Client: The target is the molybdopterin synthase sulfur carrier subunit from Candidatus Thermoplasmatota.

Target sequence: MPKILLFSTLREKLGIKELQLEVEGTVLDILREMEKIGYPVGDLVLKDGKVKRGFIILVNGKNIVHLEGLSTRVGVADKVAIFPPAGGG

Starting nanobody, numbered sequentially along the chain: QVQLQESGGGLVQPGGSLRLSCIASGRISSIYAVGWFRQVPGKERTFVSGIRWIGGSTYYVNSVKGRFTISRDRAKNTVYLQMNSLKPEDTAVYYCAANYLNEPYSYWGQGTQVTVSS

Co-folded model of the target and the binder:
């Protein structure tokens, strides 16, 4: 099960710092599953289907802008880390 | 450790309104958030709206923004979901659930049926 790590103000807004999901798929699939189980991370980090400016999503330490973006595949052993813009906003 | 009881469901015409209530008892003081979820027969339960117990910050899925309003009355240990401009696609069993800090939503009510039909 992939492990999802939330940092900084995302932890405070959602009340959780990490979660293991029982779903594999793209980064977008992961965000959709989190919403379904009560953690609407996508509402916080996406606008018009794109990552909001200043947010960073890493898969195993690599920024998805250097991979396949929201279509980047996430496997059972992978870690997804999500960071809000610097400055705590 | 917390018990949750929903009420306020029923049959309503499209465009109508309902107000759901969720009364909490037991281990209340450390609740982080209360959420409303809904489940259509044959589908998985999905998040609708949530509210932080202490700070009162609210969250809504896009399909209900502008139509549903979540609120809480901490003195009565109750969370409300005001549902306006109801549509047939809002038909579902609605559940309230409690979330503790760094703990997934694990405590659920028994549900209340909302049916939107002409």

Consultant: All structures and outcomes here are computed predictions about the binding interface, not measurements.

Client: The first trial is E103->D + P104->Y + Y105->K, in CDR3. Would this variant outcompete the starting design for the target?

Consultant: No, it is predicted to lose badly. In the starting binder, E103 hydrogen-bonds through its backbone to target Y39, P104 brushes target I16, L19 and Y39, and Y105 rests against target G38 and Y39. The variant has no reliable placement. Lysine may replace the ring poorly, but the blame cannot be divided among the mutations.

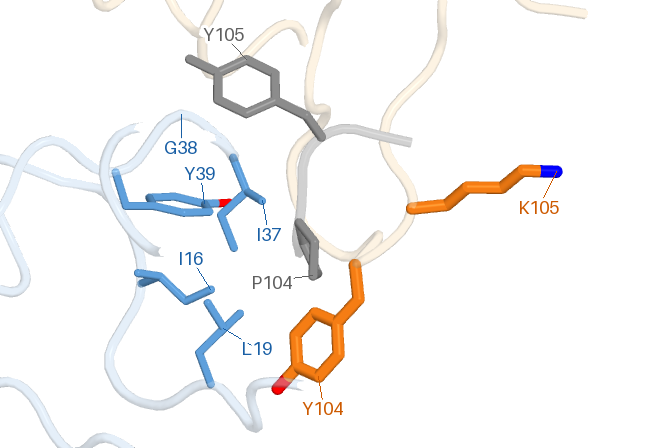
P104->Y and Y105->K overlaid on the earlier pose near target I16, L19 and I37 to Y39, with old side chains gray, new ones orange and target residues blue. In every panel, a dashed line is a polar contact in that particular model; the text goes by what most predictions agree on, which may be fewer bonds.

Client: Does Y32->F, in CDR1, bind the target more tightly?

Consultant: Yes, more tightly, according to the prediction. The tyrosine hydrogen-bonds to the backbone of target E12 and lies against L14 and G15. Phenylalanine gives up that bond but extends the packing to target K13. I infer that the ring's fit matters more here than the hydroxyl. This becomes the working design.

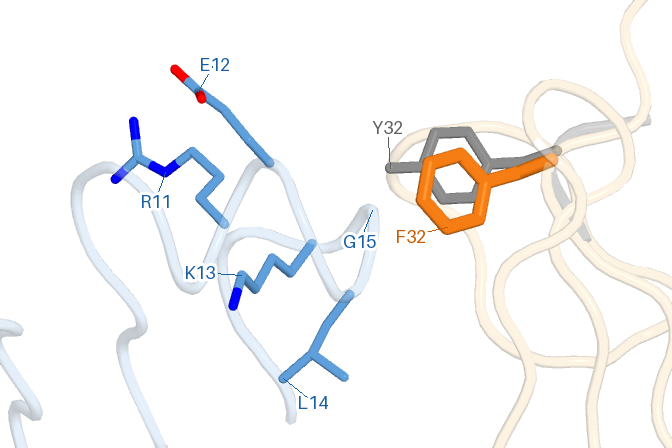
Y32->F beside target R11 to G15.

Client: Would you expect Y59->N + N99->H + N102->I to loosen the binder's hold?

Consultant: Yes, the modelled hold loosens greatly. Binder Y59, in CDR2, leans on target P40, while in CDR3, N99 hydrogen-bonds to target Y39 and N102 makes a backbone-to-backbone bond with target G15 and touches K17. No convincing complex emerges for the variant. Branched isoleucine might distort that backbone pairing, though either partner mutation could be responsible.

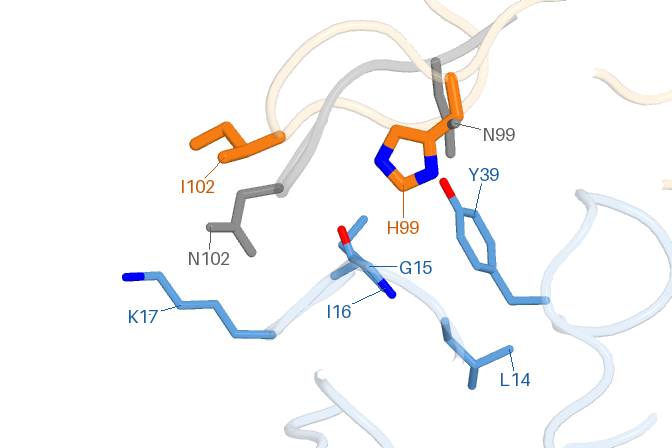
N102->I and N99->H overlaid on the earlier pose near target L14 to K17 and Y39.

Client: With R52->Y + L101->F + Y105->G, is binding tightened or loosened?

Consultant: Much loosened, by the look of the prediction. Binder R52, in CDR2, only grazes target E12 and K13, and L101, in CDR3, sits against target G15. The variant's position is uncertain. Glycine at 105 leaves no side chain to cover target G38 and Y39, a plausible cost, and the new rings may also fit poorly.

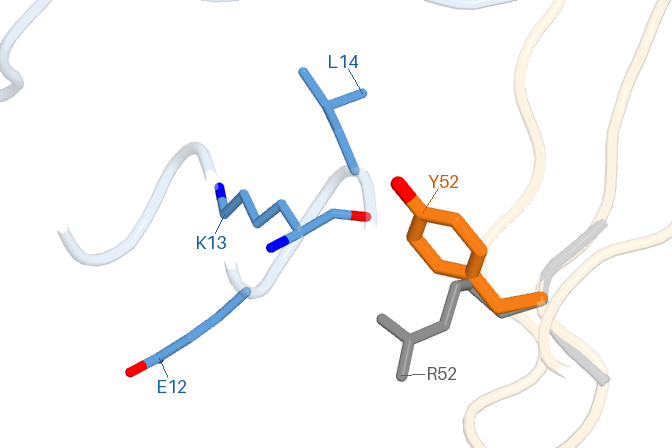
R52->Y overlaid on the earlier pose near target E12, K13 and L14.

Client: What's the binding outcome of Y59->F + Y105->L?

Consultant: A large predicted reduction. The binder's tyrosines lie against target P40 and against G38 and Y39, respectively. Both replacements could still offer nonpolar contact, yet the variant finds no dependable pose. A hydroxyl or the flat ring at 105 may matter, but the contacts do not settle which.

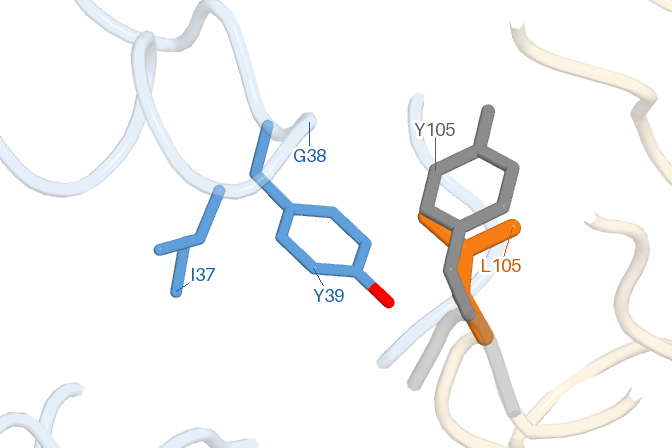
Y105->L beside target I37, G38 and Y39.

Client: Would R52->Y + N99->D + E103->D outcompete the working design?

Consultant: No, the prediction puts it far behind. Binder R52 has only a light touch on target E12 and K13, whereas N99 and the E103 backbone hydrogen-bond to target Y39. The variant cannot be placed with confidence. Removing a positive charge and adding a negative one may be unwelcome on a surface bearing several acidic residues.

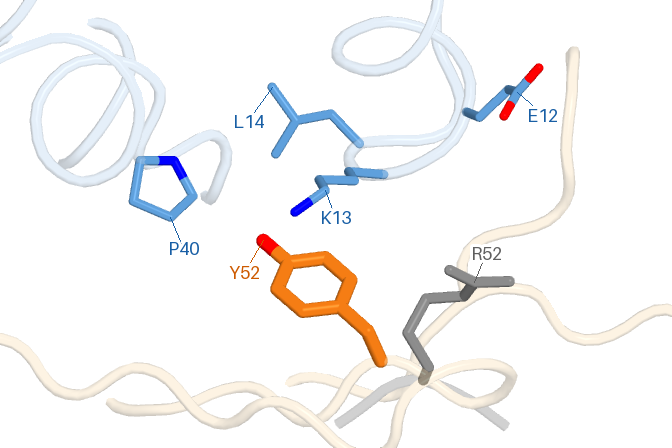
R52->Y near target E12, K13, L14 and P40.

Client: Does F32->M + N102->Q bind more tightly?

Consultant: No, far less tightly in the model. Where F32 covers target K13, L14 and G15, methionine makes no lasting contact. Q102 merely skims target G15 and I16, without asparagine's backbone bond to G15 or its contact with K17. Binder L101 also leaves G15, and a new hydrogen bond from binder Y59 to the target K13 backbone evidently cannot compensate. The grip around G15 appears important.

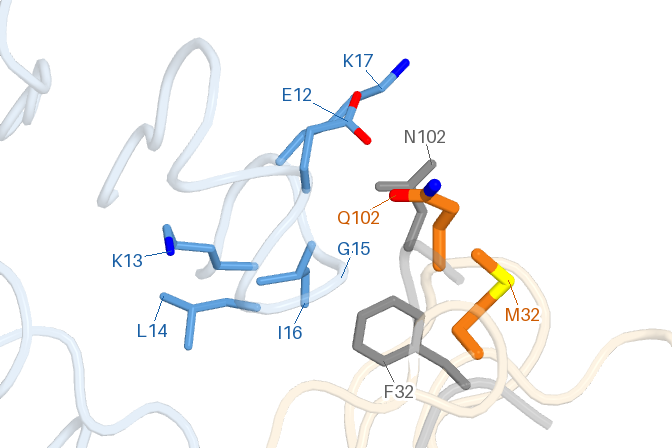
F32->M and N102->Q beside target E12 to K17.

Client: Would you expect Y59->D + E103->D to loosen the hold?

Consultant: Yes, it is expected to loosen sharply. The working design has Y59 on target P40 and the E103 backbone bonded to target Y39, while the variant has no trustworthy pose. Aspartate at 59 removes a ring that suits proline and brings negative charge toward target E35 and D43. Shortening binder residue 103 may contribute too.

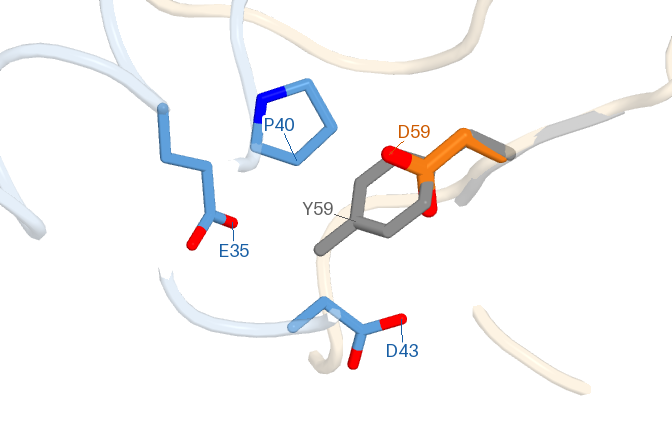
Y59->D overlaid on the earlier pose near target E35, P40 and D43.

Client: With F32->S + R52->D + Y100->S, is binding tightened or loosened?

Consultant: Greatly loosened, going by the prediction, with no clear binding arrangement. Serine is too small to reproduce F32's coverage of target K13 to G15, and aspartate at 52 could repel target E12. Binder Y100 hardly meets target G15, though its ring might support CDR3. Any of these could matter.

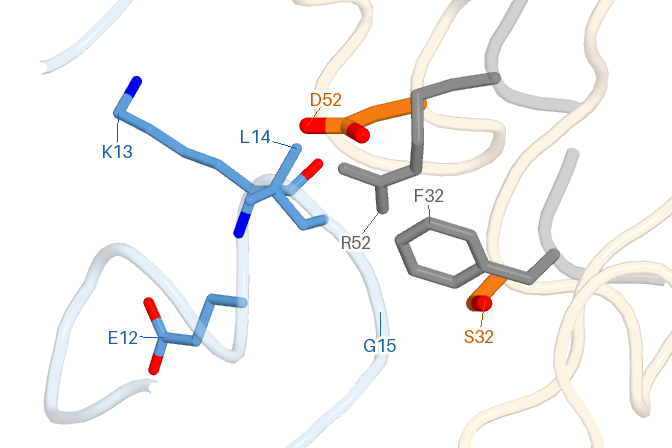
F32->S and R52->D beside target E12 to G15.

Client: What's the binding outcome of R52->D + P104->Y + Y105->W?

Consultant: A steep computed reduction. Binder R52 and P104 contact the target only lightly, while Y105 fits against target G38 and Y39. The variant settles into no credible pose. Larger rings side by side may crowd that loop, and the aspartate again brings acid near target E12.

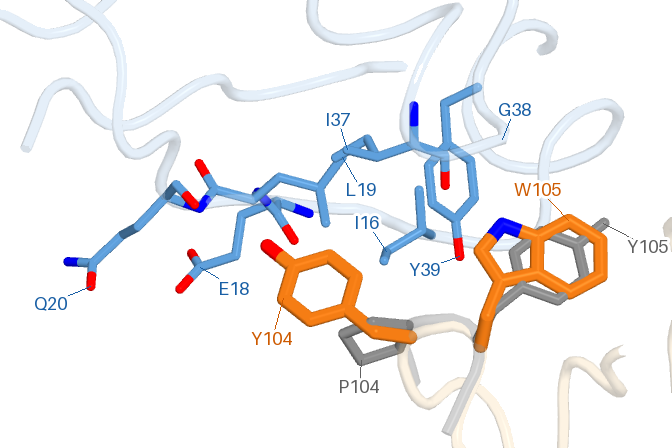
P104->Y and Y105->W overlaid on the earlier pose near target I16, E18 to Q20 and I37 to Y39.

Client: Would R52->Q + L101->R + S106->N outcompete the working design?

Consultant: Yes, the prediction suggests it would. Glutamine at 52 turns a glancing contact into a hydrogen bond with the target K13 backbone. Arginine at 101 trades leucine's packing on target G15 for light contact with R11, E12 and G15. Binder position 106 has no consistent target contact either way. The new bond is an attractive explanation, but no mutation is isolated. All three enter the working design.

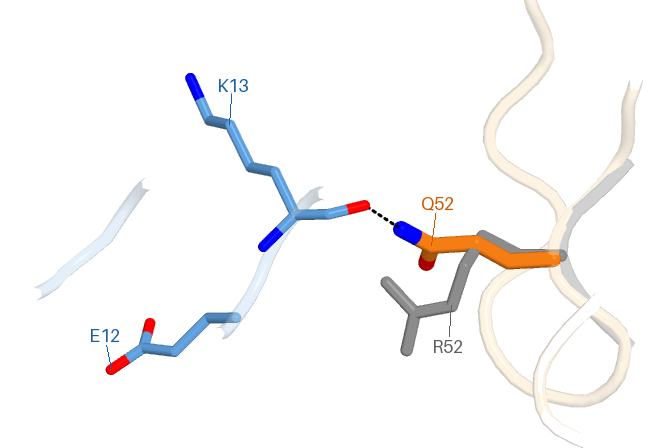
R52->Q beside target E12 and K13.

Client: Does F32->G + Y59->S + N99->D bind more tightly?

Consultant: No, much less tightly, as predicted. In the working design, F32 rests on target L14 and G15, Y59 rests on target P40, and N99 now only brushes target Y39. The variant's placement is unresolved. Stripping both rings probably leaves too little surface to seat the binder, and the added charge may hurt as well.

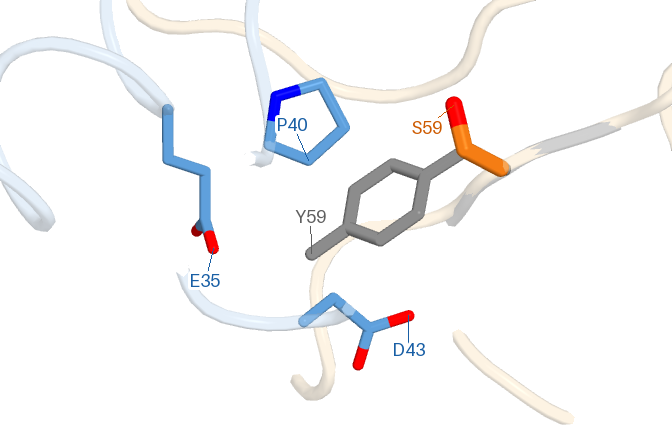
Y59->S overlaid on the earlier pose near target E35, P40 and D43.

Client: Would you expect F32->Q + N102->F to loosen the hold?

Consultant: Yes, the predicted hold loosens severely. Binder F32 and N102 both engage target G15, the first by packing and the second through its backbone. The variant yields no reliable complex. Flexible, polar glutamine may be a poor substitute for the ring, and phenylalanine at 102 may disturb the backbone pairing.

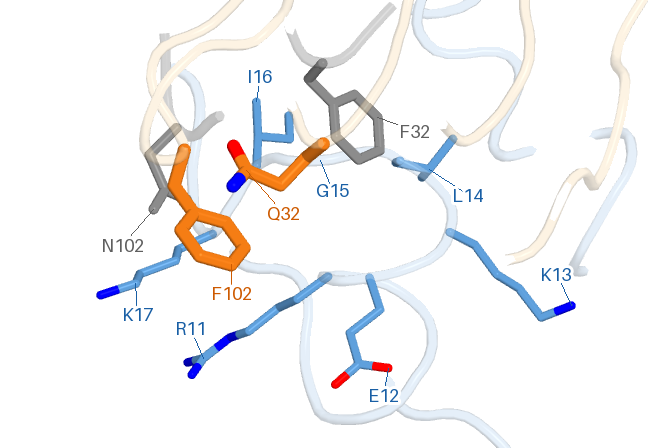
N102->F and F32->Q beside target R11 to K17.

Client: With A33->M, in CDR1, is binding tightened or loosened?

Consultant: Seemingly neither, in the prediction. Alanine has no steady contact with the target, and methionine just reaches target K13. Elsewhere, binder Y59 gains contact with target L14, binder R101 settles on target G15, and binder Y105 bonds to the target G38 backbone. Those additions bring no clear advantage, so the working design keeps A33.

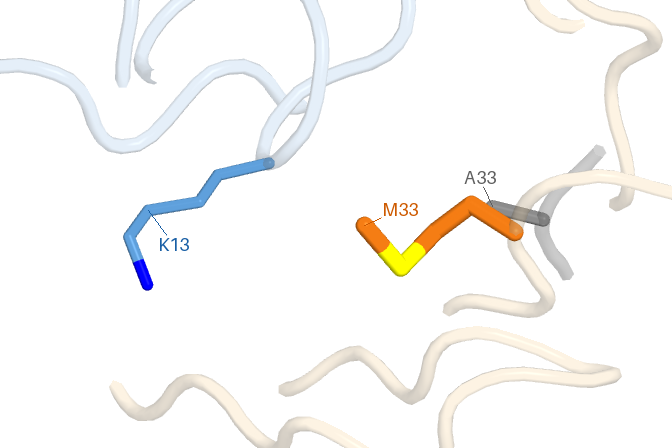
A33->M beside target K13.

Client: What's the binding outcome of A33->M + Q52->R + S57->T?

Consultant: A predicted reduction. M33 again grazes target K13, and the extra contacts of binder Y59 and Y105 reappear. Arginine at 52 loses glutamine's bond to the target K13 backbone and only skims E12 and K13. Since A33->M alone is neutral and binder position 57 makes no stable target contact, the lost bond is the likeliest cause, though S57->T is not excluded.

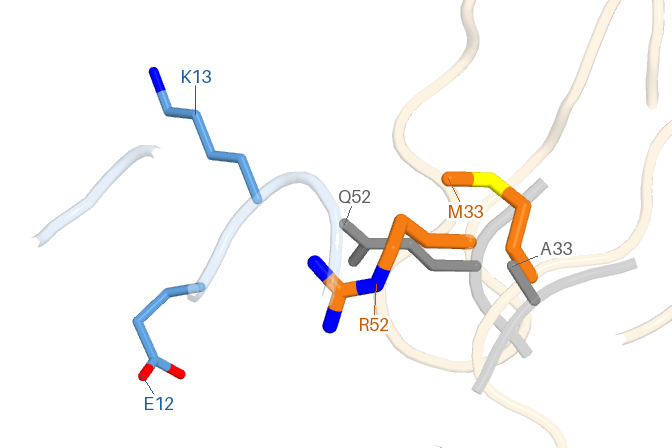
Q52->R and A33->M beside target E12 and K13.

Client: Would A33->M + P104->L outcompete the working design?

Consultant: Yes, it is predicted to. Proline at 104 only brushes target I16 and Y39, whereas leucine sits firmly against the Y39 ring. M33 grazes target K13, and binder Y59 and R101 gain contact with target L14 and G15, as with A33->M alone. That points to leucine as the source of the gain, at least alongside M33. Its nonpolar side chain probably suits the ring without the bulk of the tyrosine tried earlier. Both mutations join the working design.

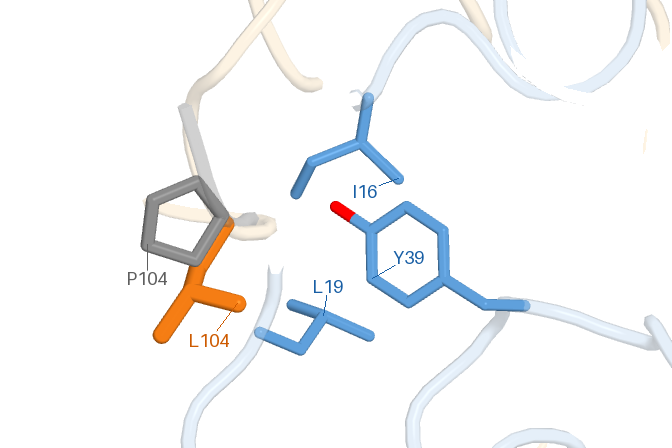
P104->L beside target I16, L19 and Y39.

Client: Does F32->T + R101->F + E103->F bind more tightly?

Consultant: No, it is modelled as binding far less tightly. In the working design, F32 covers target K13 to G15, R101 touches target G15 and now forms a salt bridge with E12, and the E103 backbone bonds to target Y39. The variant has no well-defined pose. Threonine cannot span the ring's footprint and phenylalanine cannot form the salt bridge, but their separate costs are unknown.

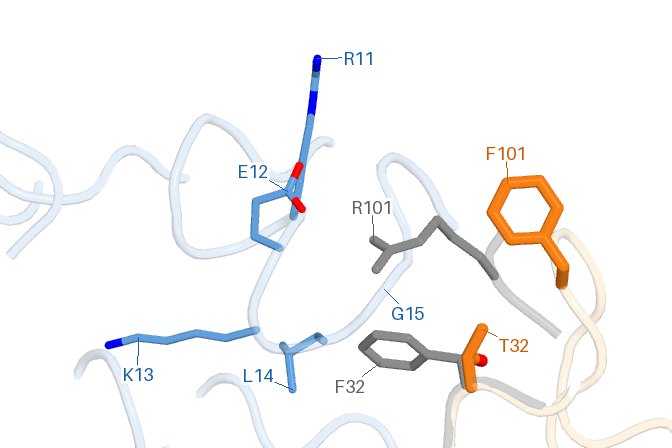
F32->T and R101->F overlaid on the earlier pose near target R11 to G15.

Client: Would you expect F32->E to loosen the hold?

Consultant: Yes, the computed hold loosens greatly. Glutamate keeps contact with target G15 but loses K13 and L14, and binder R101 slips off G15 as well. This single mutation shows that position 32 matters in its own right. A charged, flexible chain near target E12 seems ill suited to a spot that takes a flat, nonpolar ring.

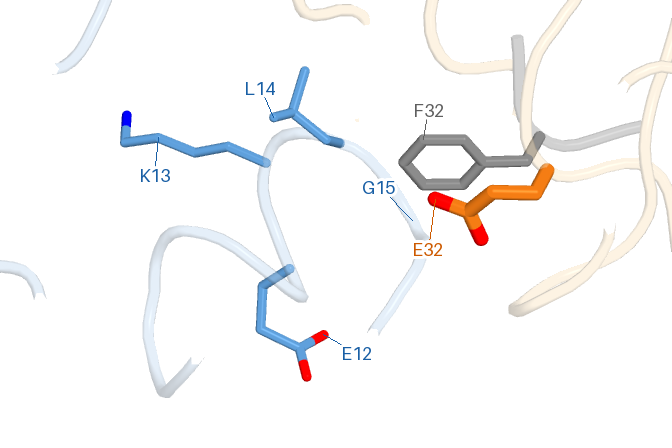
F32->E beside target E12 to G15.

Client: Which design comes out best overall?

Consultant: The one carrying Y32->F + A33->M + R52->Q + L101->R + P104->L + S106->N. It is predicted to bind far better than the start, with a confidently modelled interface.

Final sequence: QVQLQESGGGLVQPGGSLRLSCIASGRISSIFMVGWFRQVPGKERTFVSGIQWIGGSTYYVNSVKGRFTISRDRAKNTVYLQMNSLKPEDTAVYYCAANYRNELYNYWGQGTQVTVSS

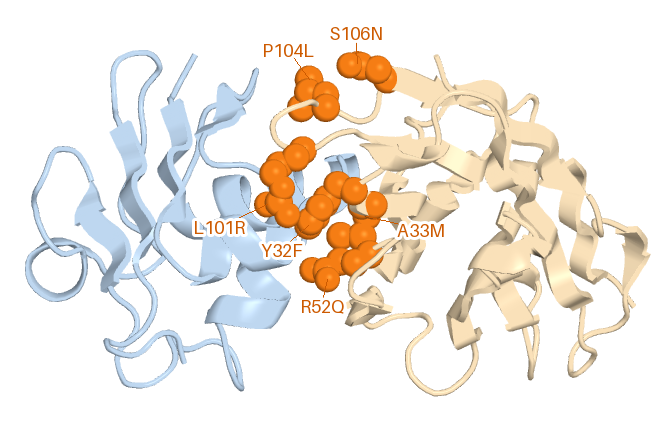
The whole final complex, with the target pale blue, the binder pale orange and side chains that differ from the start as orange spheres.

Client: What does this target want from a binder?

Consultant: The predictions favor a grip on two neighbouring patches. At target E12 to G15, where a helix ends in a loop, they favor phenylalanine at binder position 32 and hydrogen bonds to the exposed backbone, from Q52 and Y59 to target K13 and from N102 to target G15. Binder R101 supplies a positive charge for target E12.

At target G38 to P40, they favor leucine at binder position 104 and tyrosines at 59 and 105 for packing, with N99 and the E103 backbone bonding to target Y39. The binder's framework, never varied here, adds F37, T46, F47 and V61 against target E35 to P40, and K65 paired with target D43.

The predictions argue against replacing the ring at binder position 32, most clearly with glutamate. They also discourage new acids at 52, 59 or 99, tyrosine at 104, and changes to Y59, N102, E103 or Y105, although those warnings all come from combined mutations.